The surface our binder covers is a short stretch of strands and the loops beside them. It offers a phenylalanine, a few positively charged side chains, and a loop carrying two aspartates. It belongs to a DUF3892 domain-containing protein, and the binder is a helical miniprotein of 76 residues.

Here is the target sequence: MANTEREQITAVRKNGDGDLTSFQTSTGRILDYSQALNEIEAGSIAGVNVFKAKDGSKRIRGDADGDPSNNLDQLPLF

And here is the starting binder: SPPSPEDDAMQVRLVRQFLSIAKAAGGDVKKVKRAWKTYRILFIGAGMPVNNIEILEKAVDNGNIKELIKLLEDYL

Predicted complex (target, then binder):
Amino acid sequence: MANTEREQITAVRKNGDGDLTSFQTSTGRILDYSQALNEIEAGSIAGVNVFKAKDGSKRIRGDADGDPSNNLDQLPLF
Amino acid sequence: SPPSPEDDAMQVRLVRQFLSIAKAAGGDVKKVKRAWKTYRILFIGAGMPVNNIEILEKAVDNGNIKELIKLLEDYL
């Protein structure tokens, strides 16, 4: 299998309520929330998932795998 | 085909039931894994998105009951 390293989220932007609004990737791309949803659902970004609530809203979450680089709440702000 | 309103109501009911079991287990991972065998099938039959089922299953498989509870609460 060829080496297929995916991008990772390396920094986040939050609004005044602490909600994630933007994501910076390991290749330098900056994605707003809907762009990040699309990329994660396409499988382009490692260490993150999208969970759908009963009202149909989608939420980007870091994988609960013990890797602190996947804890989006603790990533640097940009 | 898209889930019906009856399927949506069943998903919510099943999530509430499984959440109650997960909380009552008191950290007993084996009890939650046993219940998951049944609820995985029920969630599929109720039309829960496959991706949600996979995320829930990963939390169960990893024994991460706190994350499982958080996911189920976030669903509701």

Every structure and effect we discuss comes from a model's prediction and assessment of the interface, with no experiment to confirm it. Each step is made on the best design so far, the template, and judged against it.

We begin with Pro49→Asp, in a binder loop where the proline only grazes the target's Lys52. The change is predicted to be helpful, and it enters the template. The aspartate forms a salt bridge with that lysine, which probably outweighs the loss of a hydrogen bond from binder Asn51 to the backbone of target Val50.

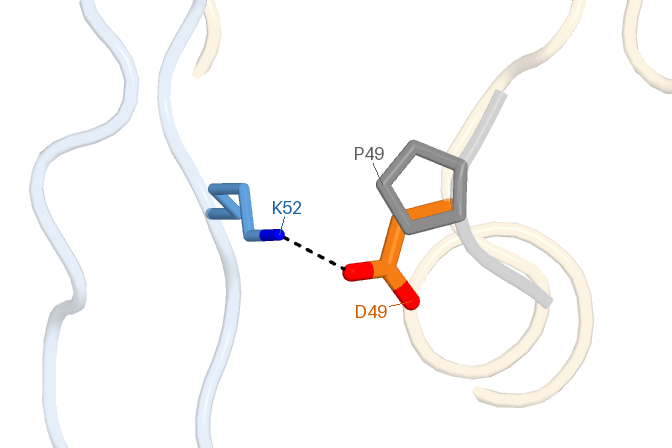
Pro49→Asp beside target Lys52, with the old side chain in gray, the new one in orange and the target in blue. The close-ups each come from a single predicted structure, whose polar contacts are dashed; the text follows the consensus of the predictions, so the two can differ.

Next comes Asn52→Asp + Lys70→Ser. Asn52, on the binder's third helix, lies against target Phe51 and Lys52 and hydrogen-bonds to the latter's backbone. Lys70, on the fourth helix, hardly reaches target Arg61. This variant is predicted to bind far worse, and the model cannot place it reliably. Aspartate lacks asparagine's side-chain hydrogen bond donor, which may matter, but this step cannot separate the two changes.

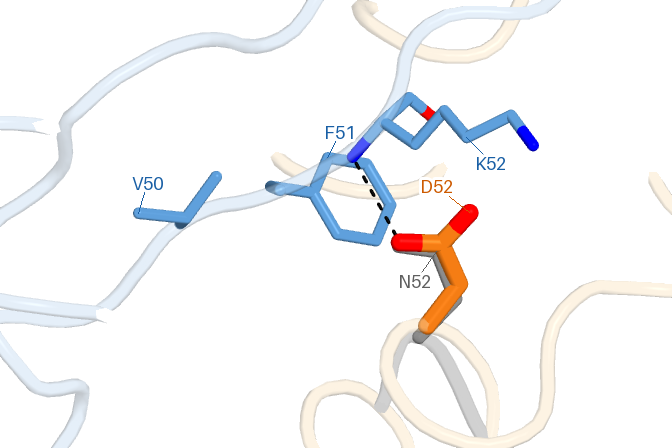
Asn52→Asp with target Val50, Phe51 and Lys52.

Now take Asn52→Glu + Tyr75→Ile. The same asparagine is replaced along with a fourth-helix tyrosine that rests on target Phe51, Ala53 and Lys54 and shares a backbone hydrogen bond with that lysine. The predicted effect is strongly negative. Again no trustworthy arrangement emerges, and since both original residues contact the strands, either loss could be responsible.

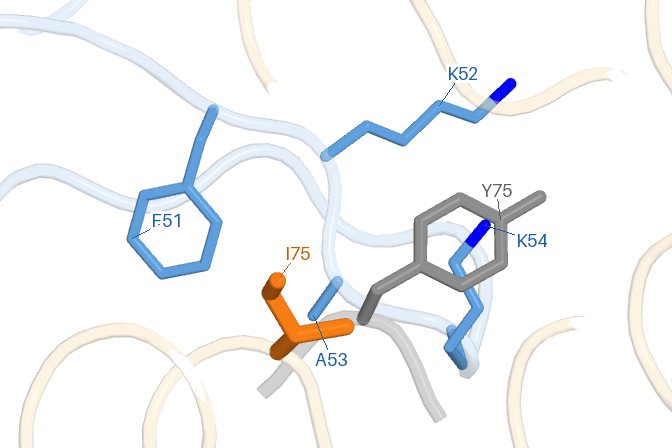
Tyr75→Ile with the target stretch from Phe51 to Lys54.

Asn64→Gln lengthens a binder loop residue that just brushes target Ala64. The model finds this design more likely to bind, so it becomes the template. Glutamine settles against target Ala64 and Asp65, while binder Lys58 gains contact with target Asp63. The extra methylene plausibly lets a polar side chain reach this acidic loop.

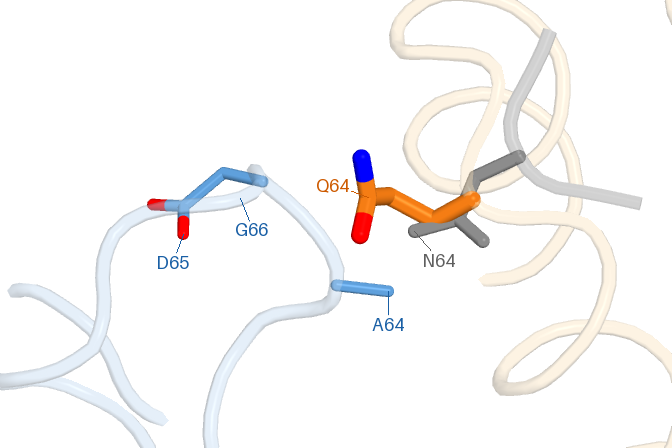
Asn64→Gln beside target Ala64, Asp65 and Gly66.

Nearby on the third helix, Asn62→Leu replaces a residue lying against target Asp65. This is predicted to be harmful. Leucine still meets the aspartate, but binder Asp49 and Lys58 lose their packing against target Lys52 and Asp63, respectively. A hydrophobic group is probably a poorer neighbor for a carboxylate than an amide is.

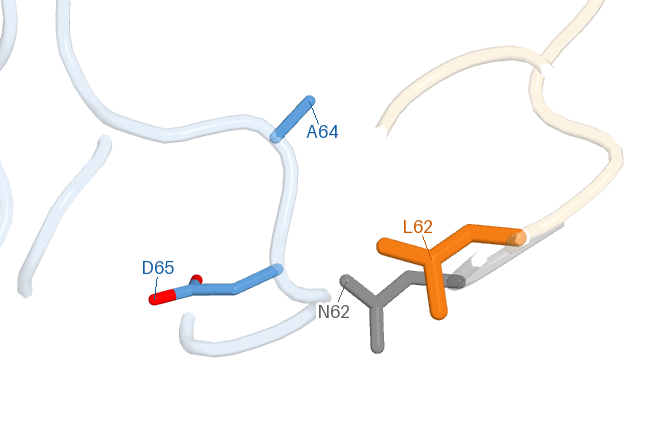
Asn62→Leu beside target Ala64 and Asp65.

At the binder's C terminus, Leu76→Gln alters a residue whose backbone hydrogen-bonds to target Lys54. The change is predicted to be harmless, though without a gain we keep the leucine. Binder Asp49 loses its packing against target Lys52, but the terminal hydrogen bond survives, presumably because it needs only the main chain.

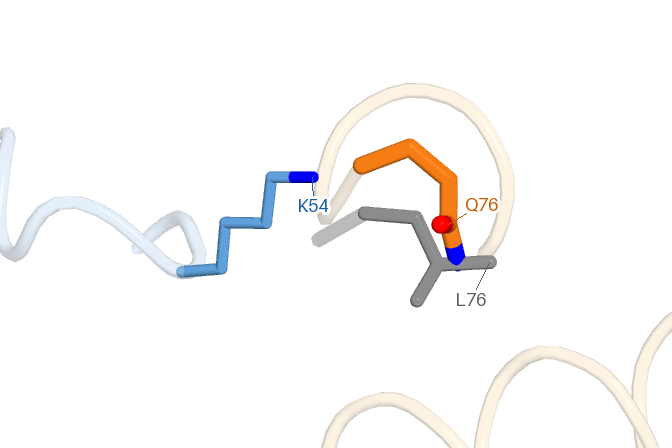
Leu76→Gln next to target Lys54.

We return to the binder loop with Gln64→Trp, replacing the glutamine that touches target Ala64 and Asp65. This is predicted to destabilize the complex. Tryptophan keeps both neighbors, yet binder Lys58 loses its packing and salt bridge with target Asp63, and binder Asn62 leaves target Asp65. The large ring may keep the surrounding polar residues from seating.

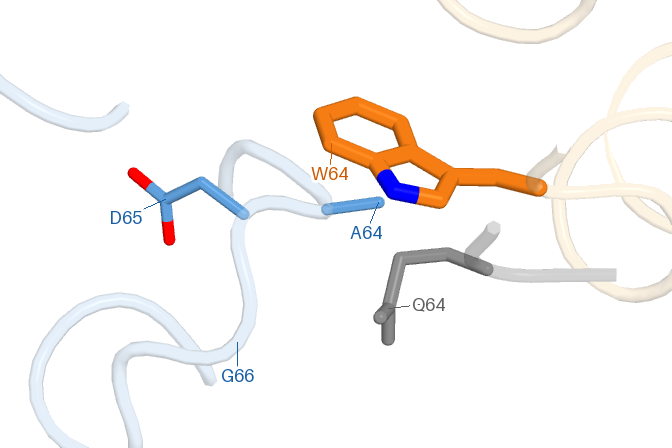
Gln64→Trp with target Ala64, Asp65 and Gly66.

Tyr75→Ala + Leu76→Met changes both the ring lying across target Phe51, Ala53 and Lys54 and the terminal residue bonded to that lysine. The pair is predicted to bind worse. Alanine reaches only Phe51, methionine scarcely meets Lys54, and binder Asp74 takes over the backbone-to-backbone bond. Losing the ring's broad surface is a reasonable explanation, although the methionine may contribute.

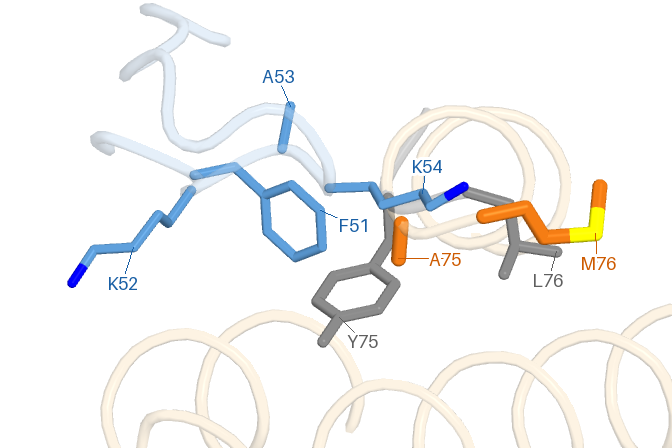
Tyr75→Ala + Leu76→Met with target Phe51 through Lys54.

Consider Asp8→Ile + Asp74→Ala. Asp8, on the binder's first helix, has no lasting contact with the target, while Asp74, on the fourth, forms a salt bridge with target Arg61. The predicted effect is positive, and both changes join the template. Isoleucine lightly touches target Lys54, and alanine skims target Ala53 and Arg61. These faint contacts do not explain a gain that costs a salt bridge, and we cannot credit either change alone.

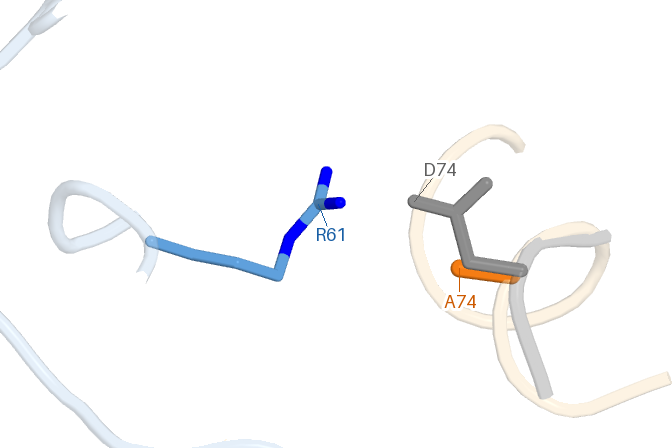
Asp74→Ala opposite target Arg61.

Glu67→Lys reverses a charge on the fourth helix, where the glutamate leans on target Ala64. The predicted effect is neutral, and the template stands. Lysine keeps that contact and adds a hydrogen bond to target Asn71, while binder Lys58 and Gln64 give up some packing along the acidic loop. Gains and losses may simply cancel.

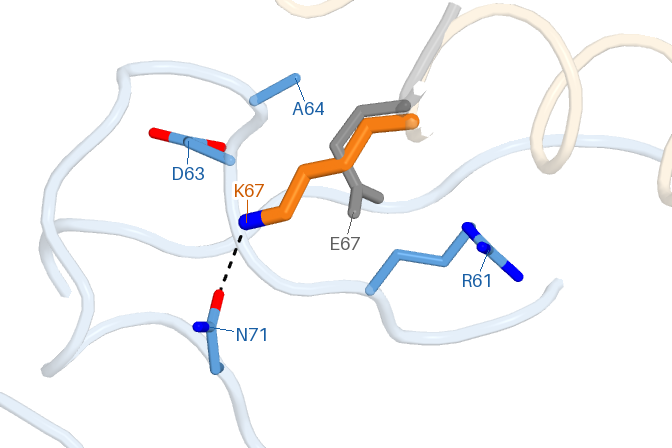
Glu67→Lys among target Arg61, Asp63, Ala64 and Asn71.

Tyr75→Phe removes just the hydroxyl from the ring that covers target Phe51, Ala53 and Lys54. The variant is predicted to bind about as well, so tyrosine stays. Phenylalanine preserves the packing and the backbone hydrogen bond, suggesting that the hydroxyl adds little.

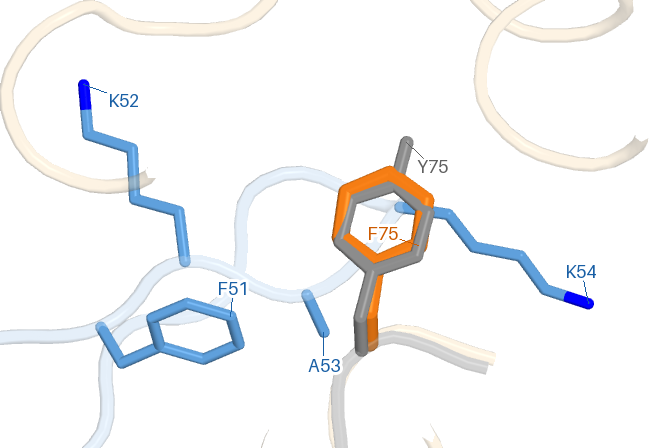
Tyr75→Phe against target Phe51, Lys52, Ala53 and Lys54.

One helical turn away, Leu71→Trp enlarges a binder side chain that sits against target Phe51 and Arg61. By the model, this design is far less likely to bind. Tryptophan holds Phe51 but loses Arg61, and binder Asp49 and Asn52 lose their packing against the strands. The ring is probably too bulky for this spot and displaces its neighbors.

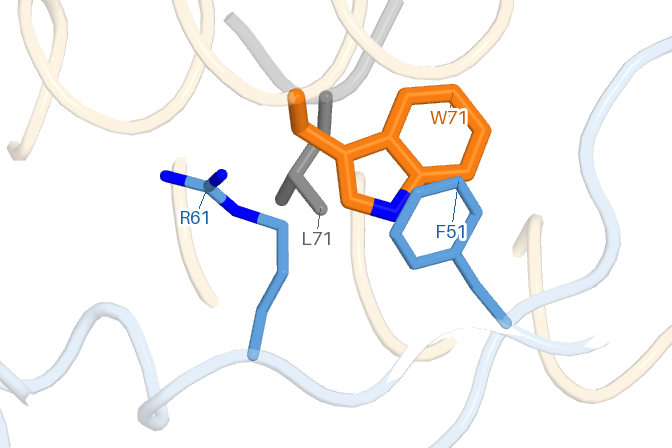
Leu71→Trp with target Phe51 and Arg61.

Ala59→Tyr + Asn62→Tyr puts two rings on the third helix, where the alanine is just within reach of target Ala64 and the asparagine meets target Asp65. The step is predicted to be very harmful. Tyr59 hydrogen-bonds to the backbone of target Gly62, and Tyr62 spreads over target Ala64 through Gly66. However, binder Lys58 loses its salt bridge with target Asp63, and binder Gln64 parts from Asp65. One or both rings may crowd out more useful polar contacts.

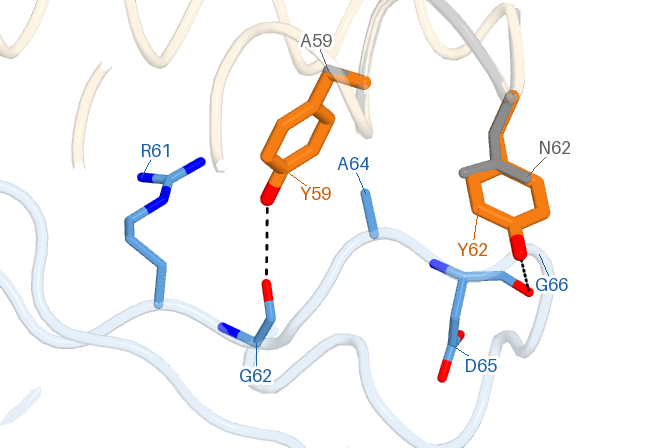
Ala59→Tyr + Asn62→Tyr near target Arg61, Gly62, Ala64, Asp65 and Gly66, with the old binder laid onto the new pose.

With Tyr75→Trp, we enlarge the ring facing target Phe51, Ala53 and Lys54. This is predicted to destabilize the complex severely. The local contacts all persist, so they do not explain the drop. Farther off, binder Lys58 and Gln64 lose some contact with the acidic loop, hinting that the larger ring shifts how the binder sits.

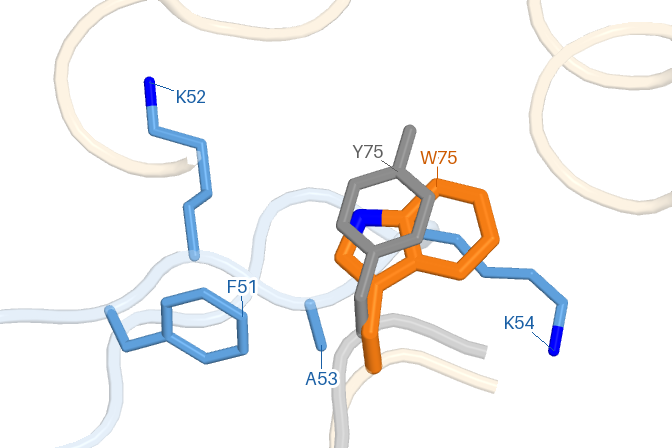
Tyr75→Trp alongside target Phe51 through Lys54.

Now we take Asn52→Glu alone, replacing the amide that nestles against target Phe51 and bonds to the backbone of target Lys52. The design is predicted to bind far worse, and the model finds no dependable placement for it. This change is therefore damaging even with Tyr75 intact. Like aspartate, glutamate cannot donate a hydrogen bond when charged, which could account for all three variants at this position.

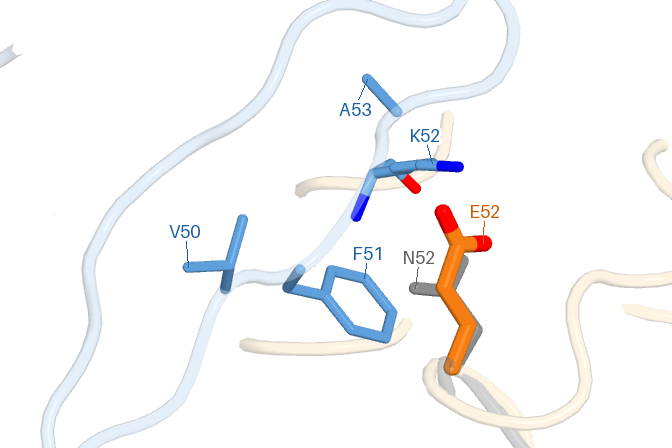
Asn52→Glu near target Val50 through Ala53, with the variant laid onto the earlier design's pose.

Gly47→Lys adds a charge at a binder loop position that makes no regular contact with the target. It is predicted to be harmless, and the template is unchanged. The lysine finds no steady partner either, probably because it lies outside the interface.

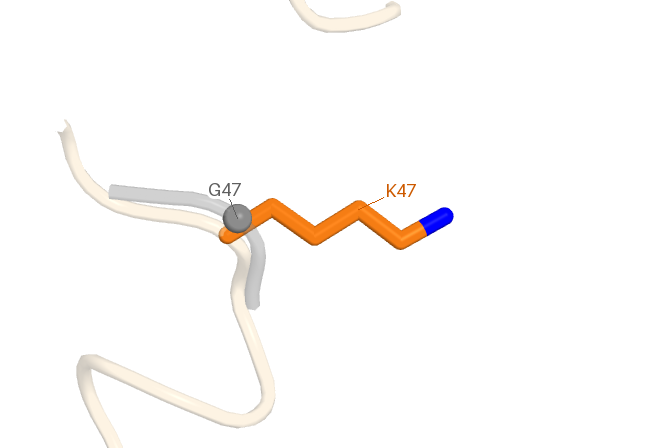
Gly47→Lys, with no target residue close enough to be drawn.

The best design, then, carries Asp8→Ile + Pro49→Asp + Asn64→Gln + Asp74→Ala. It is predicted to bind far better than the start, and the model is confident of its interface.

Its sequence is: SPPSPEDIAMQVRLVRQFLSIAKAAGGDVKKVKRAWKTYRILFIGAGMDVNNIEILEKAVDNGQIKELIKLLEAYL

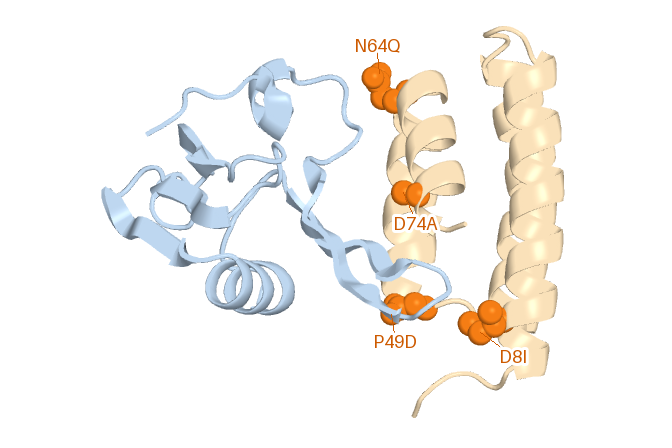
The whole final complex, with the target in pale blue, the binder in pale orange and the side chains that differ from the start as orange spheres.

So what does this target want? Around its Phe51, the predictions favor a closely fitted hydrophobic patch, supplied by binder Ile55, Leu56 and Leu71, with tyrosine or phenylalanine at position 75. Beside that patch, they favor asparagine at binder position 52 to bond with the backbone of target Lys52, and aspartate at position 49 to pair with its charge. Along the acidic loop, they favor polar binder residues: Lys58 for target Asp63, with Asn62 and Gln64 around target Asp65. Binder positions 47, 67 and 76 tolerate the substitutions tried, and Ile8 and Ala74 are supported only as a pair.

The predictions argue against an acid at binder position 52, leucine at 62, paired tyrosines at 59 and 62, and tryptophan at 64, 71 or 75. On this surface, added bulk can keep its own contacts while costing others elsewhere, so the favored side chain is one that fits and lets its neighbors keep theirs.